Mutating an antibody Fv against Rhizobium glutaredoxin

The target is glutaredoxin from Rhizobium: MSTTQFTPIIYSKIGCPYCIKLRIFLLEAGLIDRVTFVEGKTPEEHDQLAEFLTKRIGRASFPTGEISPDNYLPESDDLVDHFASIGVVDPQKLPTYQAFSGALLPRLQEFYREYSELKKLQQAK

The starting Fv, with heavy (H:) and light (L:) chains each numbered sequentially: VH: EVQLVESGGGLVQPGRSLKLSCLASGSTFSNMPLKWIRQAPGKGLEWVASISAENGYEYYADTVKGRFTISRDNARNTLYLQMTSLRSEDTALYYCAARDGRQSWRGMHFWGPGTVVTVSS VL: EIVLTQSPTTMAASPGEKVTLNCLASSSNNLLTWYQQKSGASPKLWIYGISNLASGVPNRFSGSGSGTSYSLAISSMEAEDVATYYCLHLIPSRGITFGAGTKLELK

Structure prediction before any mutation:
């Protein structure tokens, strides 16, 4: 029997909170070995991946998964849902994933918004 | 508890434009993927358009590509559907639908009551 | 592209009868979802992930399926179960493919 199965590819960049969110899910769900990560670790590598994705889906965002050949799925929540369906794993029952996705990440986003607003007020003086 | 209320429907002539709104209350709107879904009189449900939560990716059914534009304003908790070049087959009840915030595997949990669009000469 | 074929188009059942509604998918789908829509009302999430009942759904409902064949079953028909039931394939931020629906009526 000769079958070639496509291993999904996760295009990611180092330090991206949504990329970390997806990685935590895949680890806790036991699905990390079902994907290949292509991760940009330098500014040049980020630019190369961004150009690659822009050619394919009109813009770059991270993470983006190539879930079958030339079929790209951006958005970390969509990737979580896609792989949760494959692994028959409910993300709501994964406590580490929920702590990051449901608590830490929203708080980080809130801090970033507050910092940006304070920076604008400071510059207006 | 999330509540969704659509508005902006009405009677319009073919070829004209109409903008629908969907106001959300009771939860963090910015974390929700949002969709427009329509139902022609006596017919089934038809997906129209979607907008993603994280990066604002827009997706359209083939029947509306190039004519409809979905957008969201997180500051006003409002989803929009700008419809142009309307056709009689666009006549339907238009629903706004959202996923329950952190229920990423469970489908669209919240629906509005819909707003009626009638395209007739 | 996923195609969902629901059967039958219309079904009538007497109170107490067992009801089975079918959904055939062009490919397997672990996110296969069912919605209930009563006349004049918005759709309601009914069954998700093939077999999980949404909040408030009576235990007489069940979902099952494997491969490409899926079903929604009611162990004992009640008058309040009169509705149209849609199966659908969901990728949450992208599109939804809906089946054409099965209208369930009282006999």
């Amino acid at each position: 029997m000769s079958t070639t199965q496509f291993t999904p590819i996760i295009y990611s960049k180092i330090g991206c909170p949504y990329c970390i969110k997806l990685r935590i899910f895949l680890l806790e769900a036991g699905l990390i070995d079902r994907v290949t990560f292509v991760e940009g670790k330098t500014p040049e590598e980020h630019d190369q991946l961004a150009e690659f994705l822009t050619k394919r889906i009109g813009r770059a965002s991270f993470p983006t998964g190539e879930i079958s050949p030339d079929n790209y799925l951006p958005e970390s929540d969509d990737l979580v849902d896609h792989f949760a369906s494959i692994g028959v794993v409910d993300p709501q029952k994964l406590p580490t994933y929920q702590a990051f996705s449901g608590a830490l990440l929203p708080r980080l986003q809130e801090f970033y918004r507050e910092y940006s607003e304070l920076k604008k007020l400071q510059q207006a003086k | 508890e999330v509540q969704l209320v659509e508005s902006g429907g009405g009677l319009v002539q073919p070829g004209r434009s109409l903008k629908l709104s969907c106001l959300a209350s009771g939860s963090t709107f910015s974390n929700m993927p949002l969709k427009w879904i329509r139902q022609a009189p006596g017919k089934g449900l038809e997906w129209v358009a979607s907008i993603s939560a994280e990066n604002g990716y827009e997706y359209y059914a083939d029947t509306v590509k190039g004519r409809f534009t979905i957008s969201r304003d997180n500051a006003r908790n409002t989803l929009y559907l700008q419809m142009t070049s309307l056709r009689s087959e666009d006549t339907a009840l238009y629903y706004c639908a959202a996923r329950d915030g952190r229920q990423s595997w469970r489908g669209m949990h919240f629906w509005g009551p819909g707003t009626v669009v009638t395209v007739s000469s | 592209e996923i195609v969902l074929t629901q059967s039958p188009t219309t079904m009538a059942a007497s109170p107490g009868e067992k009801v089975t509604l079918n959904c055939l998918a062009s490919s397997s789908n672990n996110l296969l979802t069912w919605y209930q829509q009563k006349s004049g009302a918005s759709p309601k999430l009914w069954i998700y992930g093939i077999s999980n009942l949404a909040s408030g759904v009576p235990n007489r409902f069940s979902g099952s399926g494997s491969g490409t064949s899926y079903s929604l079953a009611i162990s004992s028909m009640e008058a309040e179960d009169v509705a149209t039931y849609y199966c659908l394939h969901l990728i949450p931020s992208r599109g939804i493919t809906f089946g054409a629906g099965t209208k369930l009526e009282l006999k």

All structures and effects described here come from a structure prediction model rather than from measurement, and real binding may differ.

1. H:W105Y is predicted to be deleterious, and the starting design remains the parent. The tryptophan, in CDR-H3, lies against target A84, S85, V89, D90 and P91, while its backbone hydrogen bonds to target D81. The tyrosine variant cannot be placed reliably on the target. A likely reading is that the smaller, more polar ring covers this patch less well than an indole.

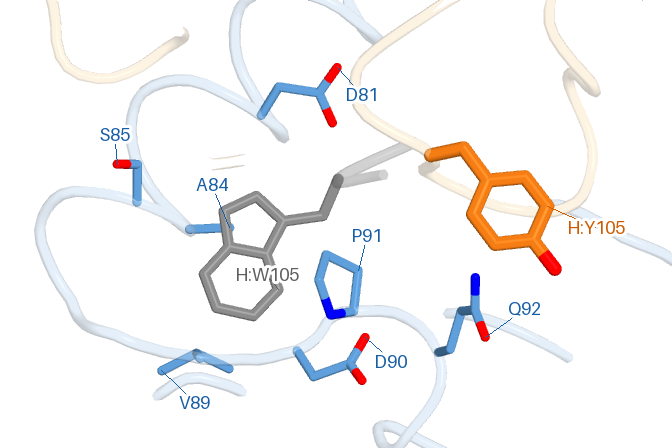
H:W105Y near target A84, S85, D90 and P91, with the old side chain in gray, the new one in orange and target residues in blue. Here and below, any dashes link polar atoms that lie close in one sampled model; some don't hold up in repeat predictions, and the text doesn't count them.

2. The prediction for H:R106L/L:R94T is deleterious, so the parent stays. In CDR-H3, H:R106 forms a salt bridge with target D90 and touches Q92, whereas leucine finds no lasting contact. In CDR-L3, L:R94 rests against target L73, whereas threonine only grazes target E75 and D78. Elsewhere, H:Y57 and H:Y59 gain hydrogen bonds, but H:E54 loses its salt bridge to target K21. Removing either arginine could account for the cost.

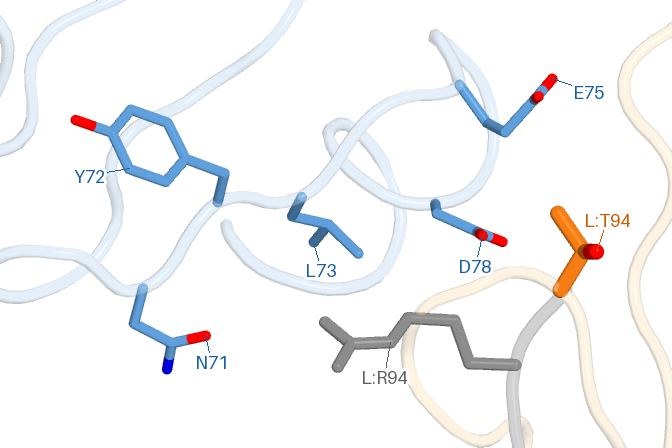
L:R94T beside target L73, E75 and D78.

3. H:S52Y/H:Y57K, a pair of mutations in CDR-H2, is predicted to be strongly deleterious. In the parent, H:S52 hydrogen bonds to target E75, and H:Y57 spreads over target I57, R59, P74 and E75 and hydrogen bonds to S61. The variant has no dependable binding geometry. Tyrosine may crowd the serine's site, and lysine replaces a ring with a positive charge near target R59, but these effects cannot be separated.

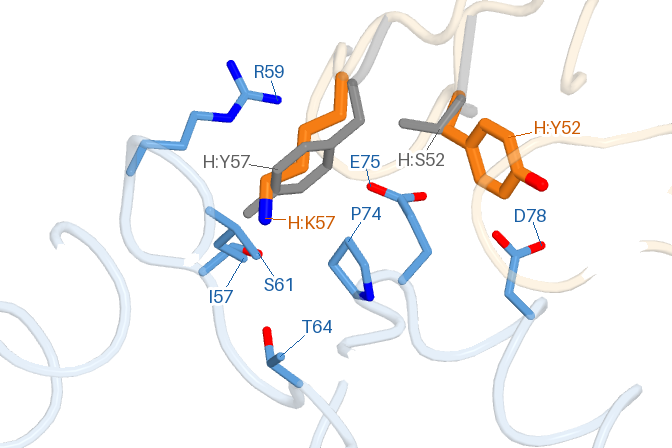
H:S52Y/H:Y57K laid onto the parent's pose, near target R59, S61, P74 and E75.

4. In the light chain, L:N30D/L:S93L is predicted to be strongly deleterious. L:N30, in CDR-L1, hydrogen bonds to the backbone of target S85, and L:S93, in CDR-L3, bonds to target D78 through both backbone and side chain. How the variant would dock is uncertain. Neither a charged aspartate nor a leucine side chain can donate a hydrogen bond, which may explain why the pair fares poorly.

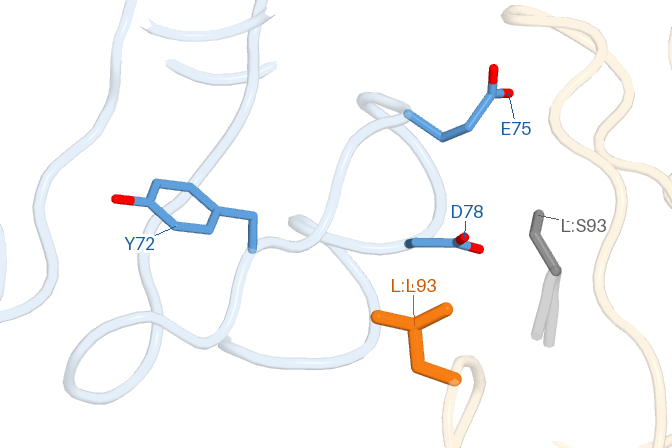
L:S93L laid onto the parent's pose, with target Y72, E75 and D78.

5. L:I91P is predicted to be deleterious. This CDR-L3 isoleucine has no persistent contact with the target, and the variant's placement is uncertain, so contacts do not explain the result. Proline restricts the backbone and might disturb the neighbouring loop residues that reach target D78 and D81.

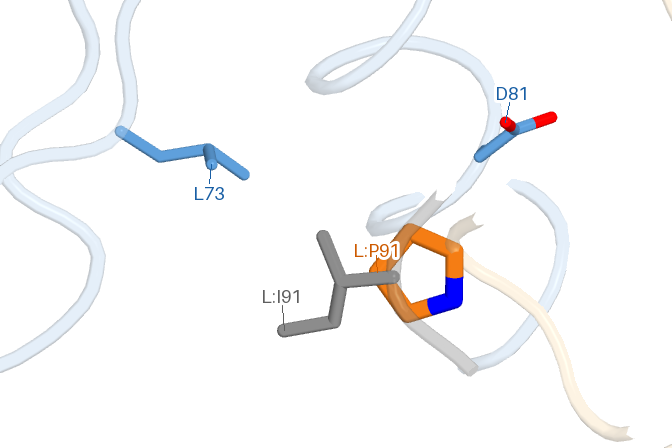
L:I91P shown with target L73 and D81.

6. A strongly deleterious effect is predicted for H:S104R. The serine sits in CDR-H3 and only brushes target V80, D81, P91 and Q92. Arginine might seem a natural partner for the nearby aspartate, yet no trustworthy complex emerges. Its long side chain may simply lack room here.

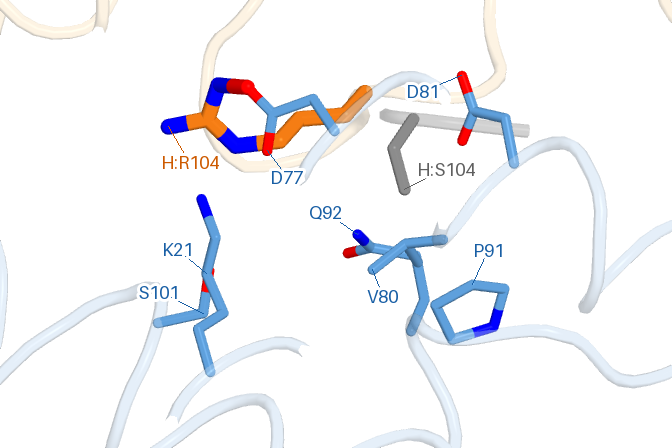
H:S104R among target D77, V80, D81, P91 and Q92.

7. At the same position, H:S104A is predicted to be strongly deleterious. Alanine removes only the hydroxyl from a residue that makes slight contact, yet the Fv is no longer placed with confidence. Crowding therefore cannot explain both substitutions. The hydroxyl may support the shape of the loop or suit its polar surroundings, though the contacts do not establish this.

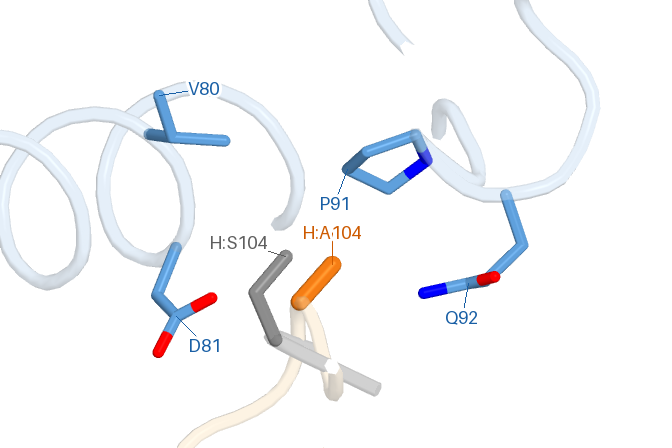
H:S104A next to target V80, D81, P91 and Q92.

8. H:N55Q/L:R94F comes out as strongly deleterious in the prediction. H:N55, in CDR-H2, makes backbone hydrogen bonds to target R59 and E75, touches S61, and bonds to E75 through its side chain. The variant gives no reliable contacts to compare. Glutamine's extra methylene could misplace the amide, while phenylalanine, though plausible against target L73, removes a positive charge near an acidic surface. Either mutation may be responsible.

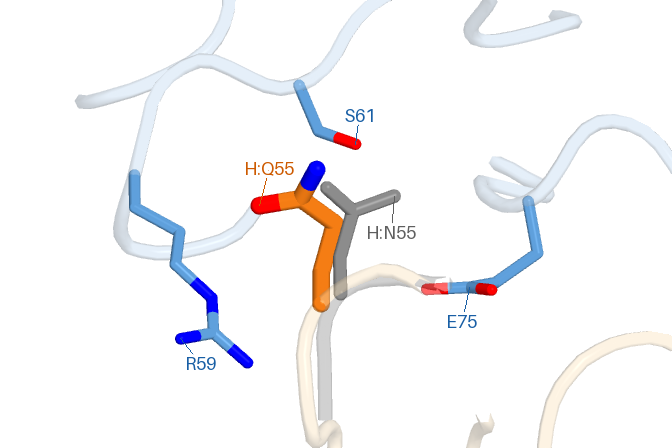
H:N55Q alongside target R59, S61 and E75.

9. The step H:N55M/H:S104Y is predicted to be strongly deleterious. Methionine cannot reproduce the asparagine's side-chain hydrogen bond to target E75, and tyrosine puts a large ring where serine skims target V80 and D81. The docking is left unresolved. The result fits a preference for serine at H:104, although the accompanying mutation prevents a separate verdict on tyrosine.

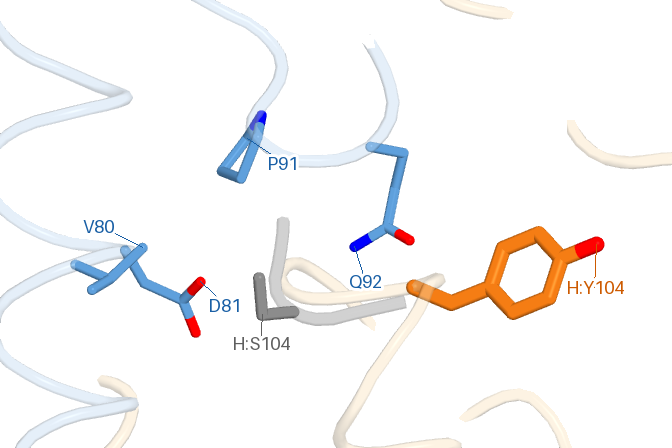
H:S104Y laid onto the parent's pose, near target V80, D81, P91 and Q92.

10. For L:R94K, the predicted effect is deleterious. Lysine keeps the positive charge but gives up the arginine's contact with target L73 and finds no stable substitute. H:W105 gains contact with target D81 and a hydrogen bond to D90, apparently without making up the difference. This suggests that arginine's reach or flat guanidinium group matters here, beyond its charge.

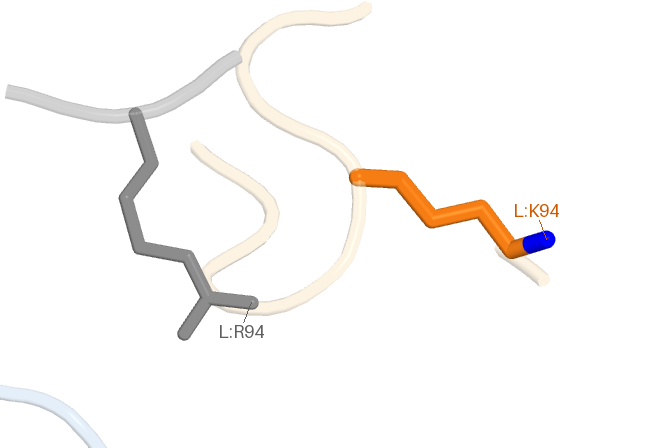
L:R94K with the parent laid onto the variant's pose and no target residue near enough to draw.

11. H:G56I/L:L31I is predicted to be strongly deleterious. H:G56, in CDR-H2, lies just within reach of target R59 and E75, and L:L31, in CDR-L1, leans on target S85. No convincing arrangement is found for the variant. Glycine allows backbone angles that isoleucine resists, so strain in CDR-H2 is plausible, but the altered branching at L:31 could also contribute.

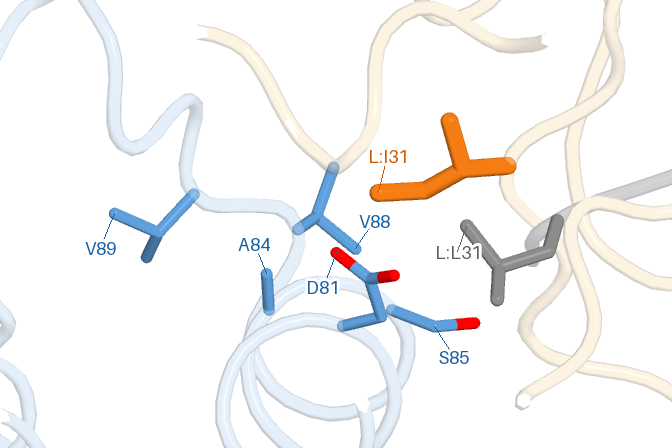
L:L31I near target D81, A84 and S85.

12. Together, H:E54F/L:R94D are predicted to be strongly deleterious. H:E54, in CDR-H2, fits against target Y18, E75 and S76, forms a salt bridge with K21, and hydrogen bonds to S76 and the backbone of S76 and D77. It also lies close to the like charges of target E75 and D77. Phenylalanine would relieve that repulsion but forfeit the side chain's polar bonds, while aspartate at L:94 reverses the charge beside target L73. With no reliable pose for the variant, both explanations remain conjecture.

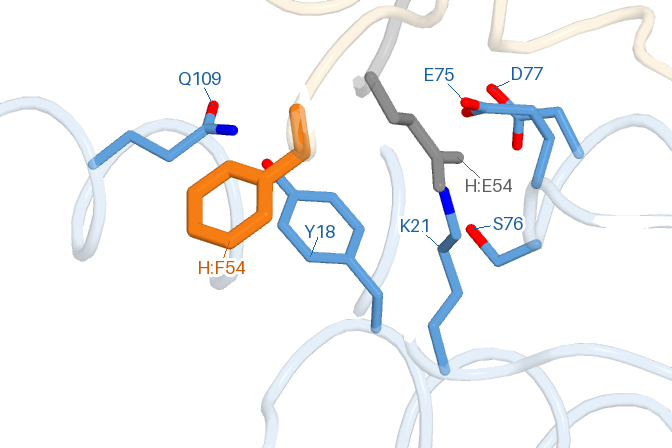
H:E54F among target Y18, K21, E75, S76 and D77.

13. H:Y57V is predicted to be deleterious, and the parent is still the starting design. Valine keeps the contact with target R59 but loses those with I57, P74 and E75, along with the hydrogen bond to S61. Elsewhere, H:Q103 reaches target Q92 and L:R94 leaves target L73. The short side chain probably covers too little of the surface that the ring spans.

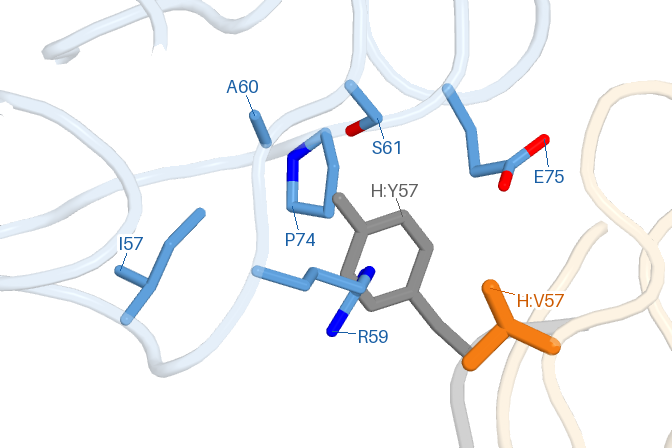
H:Y57V beside target I57, R59, S61, P74 and E75.

14. H:N55D/L:P92Y is predicted to be beneficial, and this variant becomes the parent. H:D55 trades the asparagine's hydrogen bonds for a salt bridge with target R59, at the price of a like charge near target E75. In CDR-L3, the proline's contact with target D81 gives way to a tyrosine against target L73. H:Y59 gains hydrogen bonds to target R59 and E75, and H:Q103 meets target Q92. Meanwhile H:E54 loses its salt bridge to target K21 and its backbone bond to E75, and H:S52 sits less closely against that glutamate. The new charge pair and the aromatic contact may each help, but neither is tested alone.

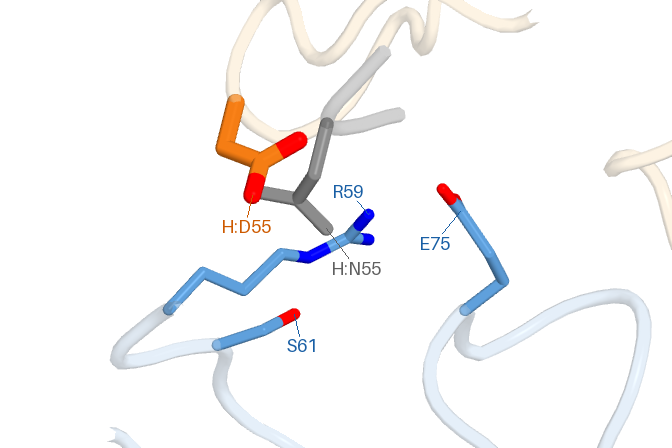
H:N55D with target R59, S61 and E75.

15. The prediction for L:S93T is beneficial, and the mutation is carried into the parent. Threonine preserves both the backbone and side-chain hydrogen bonds to target D78 and adds contact with target E75. L:R94 also settles back against target L73. The extra methyl group seems to improve the fit while leaving the hydroxyl at work, something the leucine of step 4 could not offer.

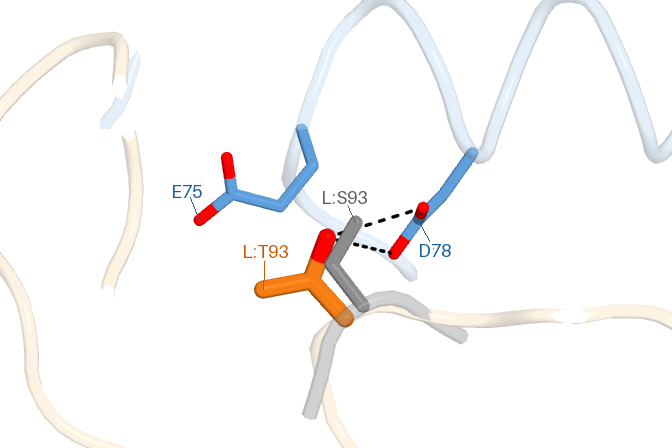
L:S93T next to target E75 and D78.

16. H:R102H/L:T93R is predicted to be strongly deleterious and is not kept. In CDR-H3, histidine touches target G102 just as arginine does. L:R93, however, loses the threonine's hydrogen bonds to target D78 and only skims that residue and L73. The Fv shifts, parting L:L31 from target S85 and L:Y92 from target D78 and H82. The contacts point toward the light-chain mutation as the cause, though the step does not isolate it.

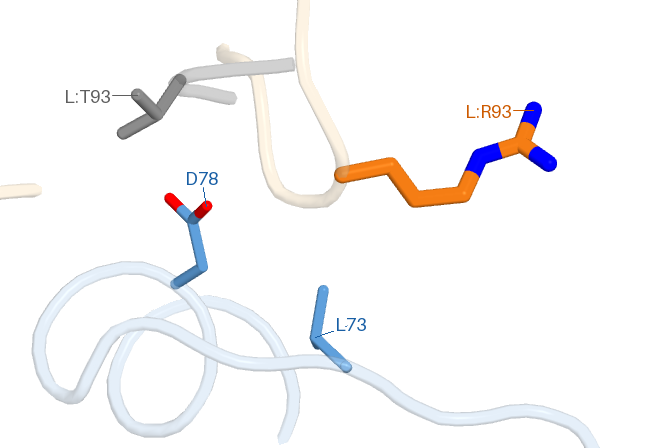
L:T93R near target L73 and D78, with the parent laid onto the variant's pose.

17. A deleterious effect is predicted for H:T28P/H:R102W, leaving the parent unchanged. In CDR-H1, H:T28 has no lasting target contact, and proline merely grazes target E110. H:W102 keeps the contact with target G102, adds Q98 and S101, and hydrogen bonds to Q98 through its backbone. Across the interface, L:R94 loses its hold on target L73 and the backbone of Y72. The local gain may be outweighed by this distant loss.

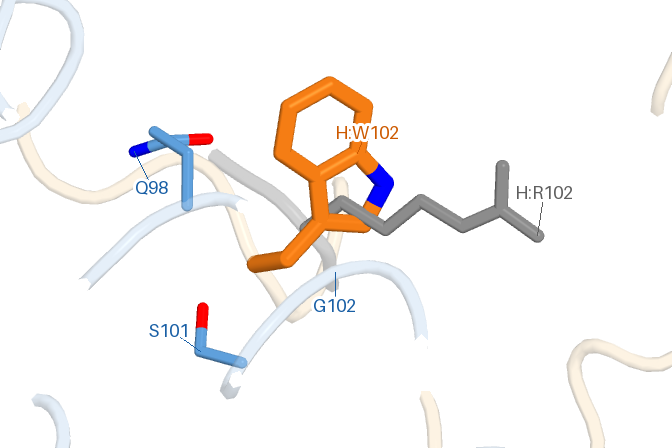
H:R102W beside target Q98, S101 and G102.

The best design is that of step 15, which carries H:N55D/L:P92Y/L:S93T. It is predicted to be far better than the start, with moderate confidence in its modelled interface.

Its sequence is: VH: EVQLVESGGGLVQPGRSLKLSCLASGSTFSNMPLKWIRQAPGKGLEWVASISAEDGYEYYADTVKGRFTISRDNARNTLYLQMTSLRSEDTALYYCAARDGRQSWRGMHFWGPGTVVTVSS VL: EIVLTQSPTTMAASPGEKVTLNCLASSSNNLLTWYQQKSGASPKLWIYGISNLASGVPNRFSGSGSGTSYSLAISSMEAEDVATYYCLHLIYTRGITFGAGTKLELK

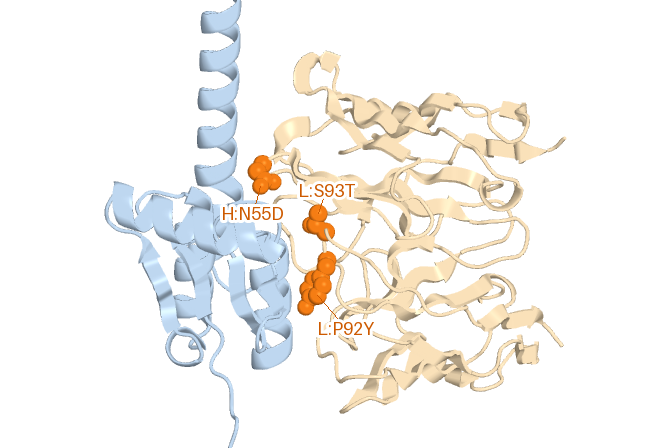
The whole final complex, with the target in pale blue, the Fv in pale orange and the side chains of H:N55D/L:P92Y/L:S93T as orange spheres.

The predictions favor a binder that meets the target's acidic E75, D78 and D81 with hydrogen bond donors and a well-placed positive charge. H:S52 and H:Y59 offer hydroxyls to target E75, and H:R99 forms salt bridges with target D78 and D81. At L:93, a small hydroxyl side chain bonds to target D78, and threonine in place of serine is the only gain traced to a single mutation. An aspartate at H:55, facing target R59, is favored in combination with a tyrosine at L:92, which in the final model touches target L73 and D78 and hydrogen bonds to H82.

Around this polar centre, the predictions favor keeping tryptophan at H:105 against target D90 and P91, tyrosine at H:57 against target R59, arginine at L:94 along target N71 to L73, and serine at H:104. H:E54 at target S76, and L:N30 and L:L31 at target S85, also appear worth keeping, although they are changed only in paired mutations.

The predictions disfavor shrinking the aromatics at H:57 and H:105, placing proline at L:91, and, on the evidence of pairs, putting bulky side chains at H:52, H:56 or L:93. Even conservative changes call for care, since H:S104A and L:R94K both carry a predicted cost at positions whose starting contacts look modest.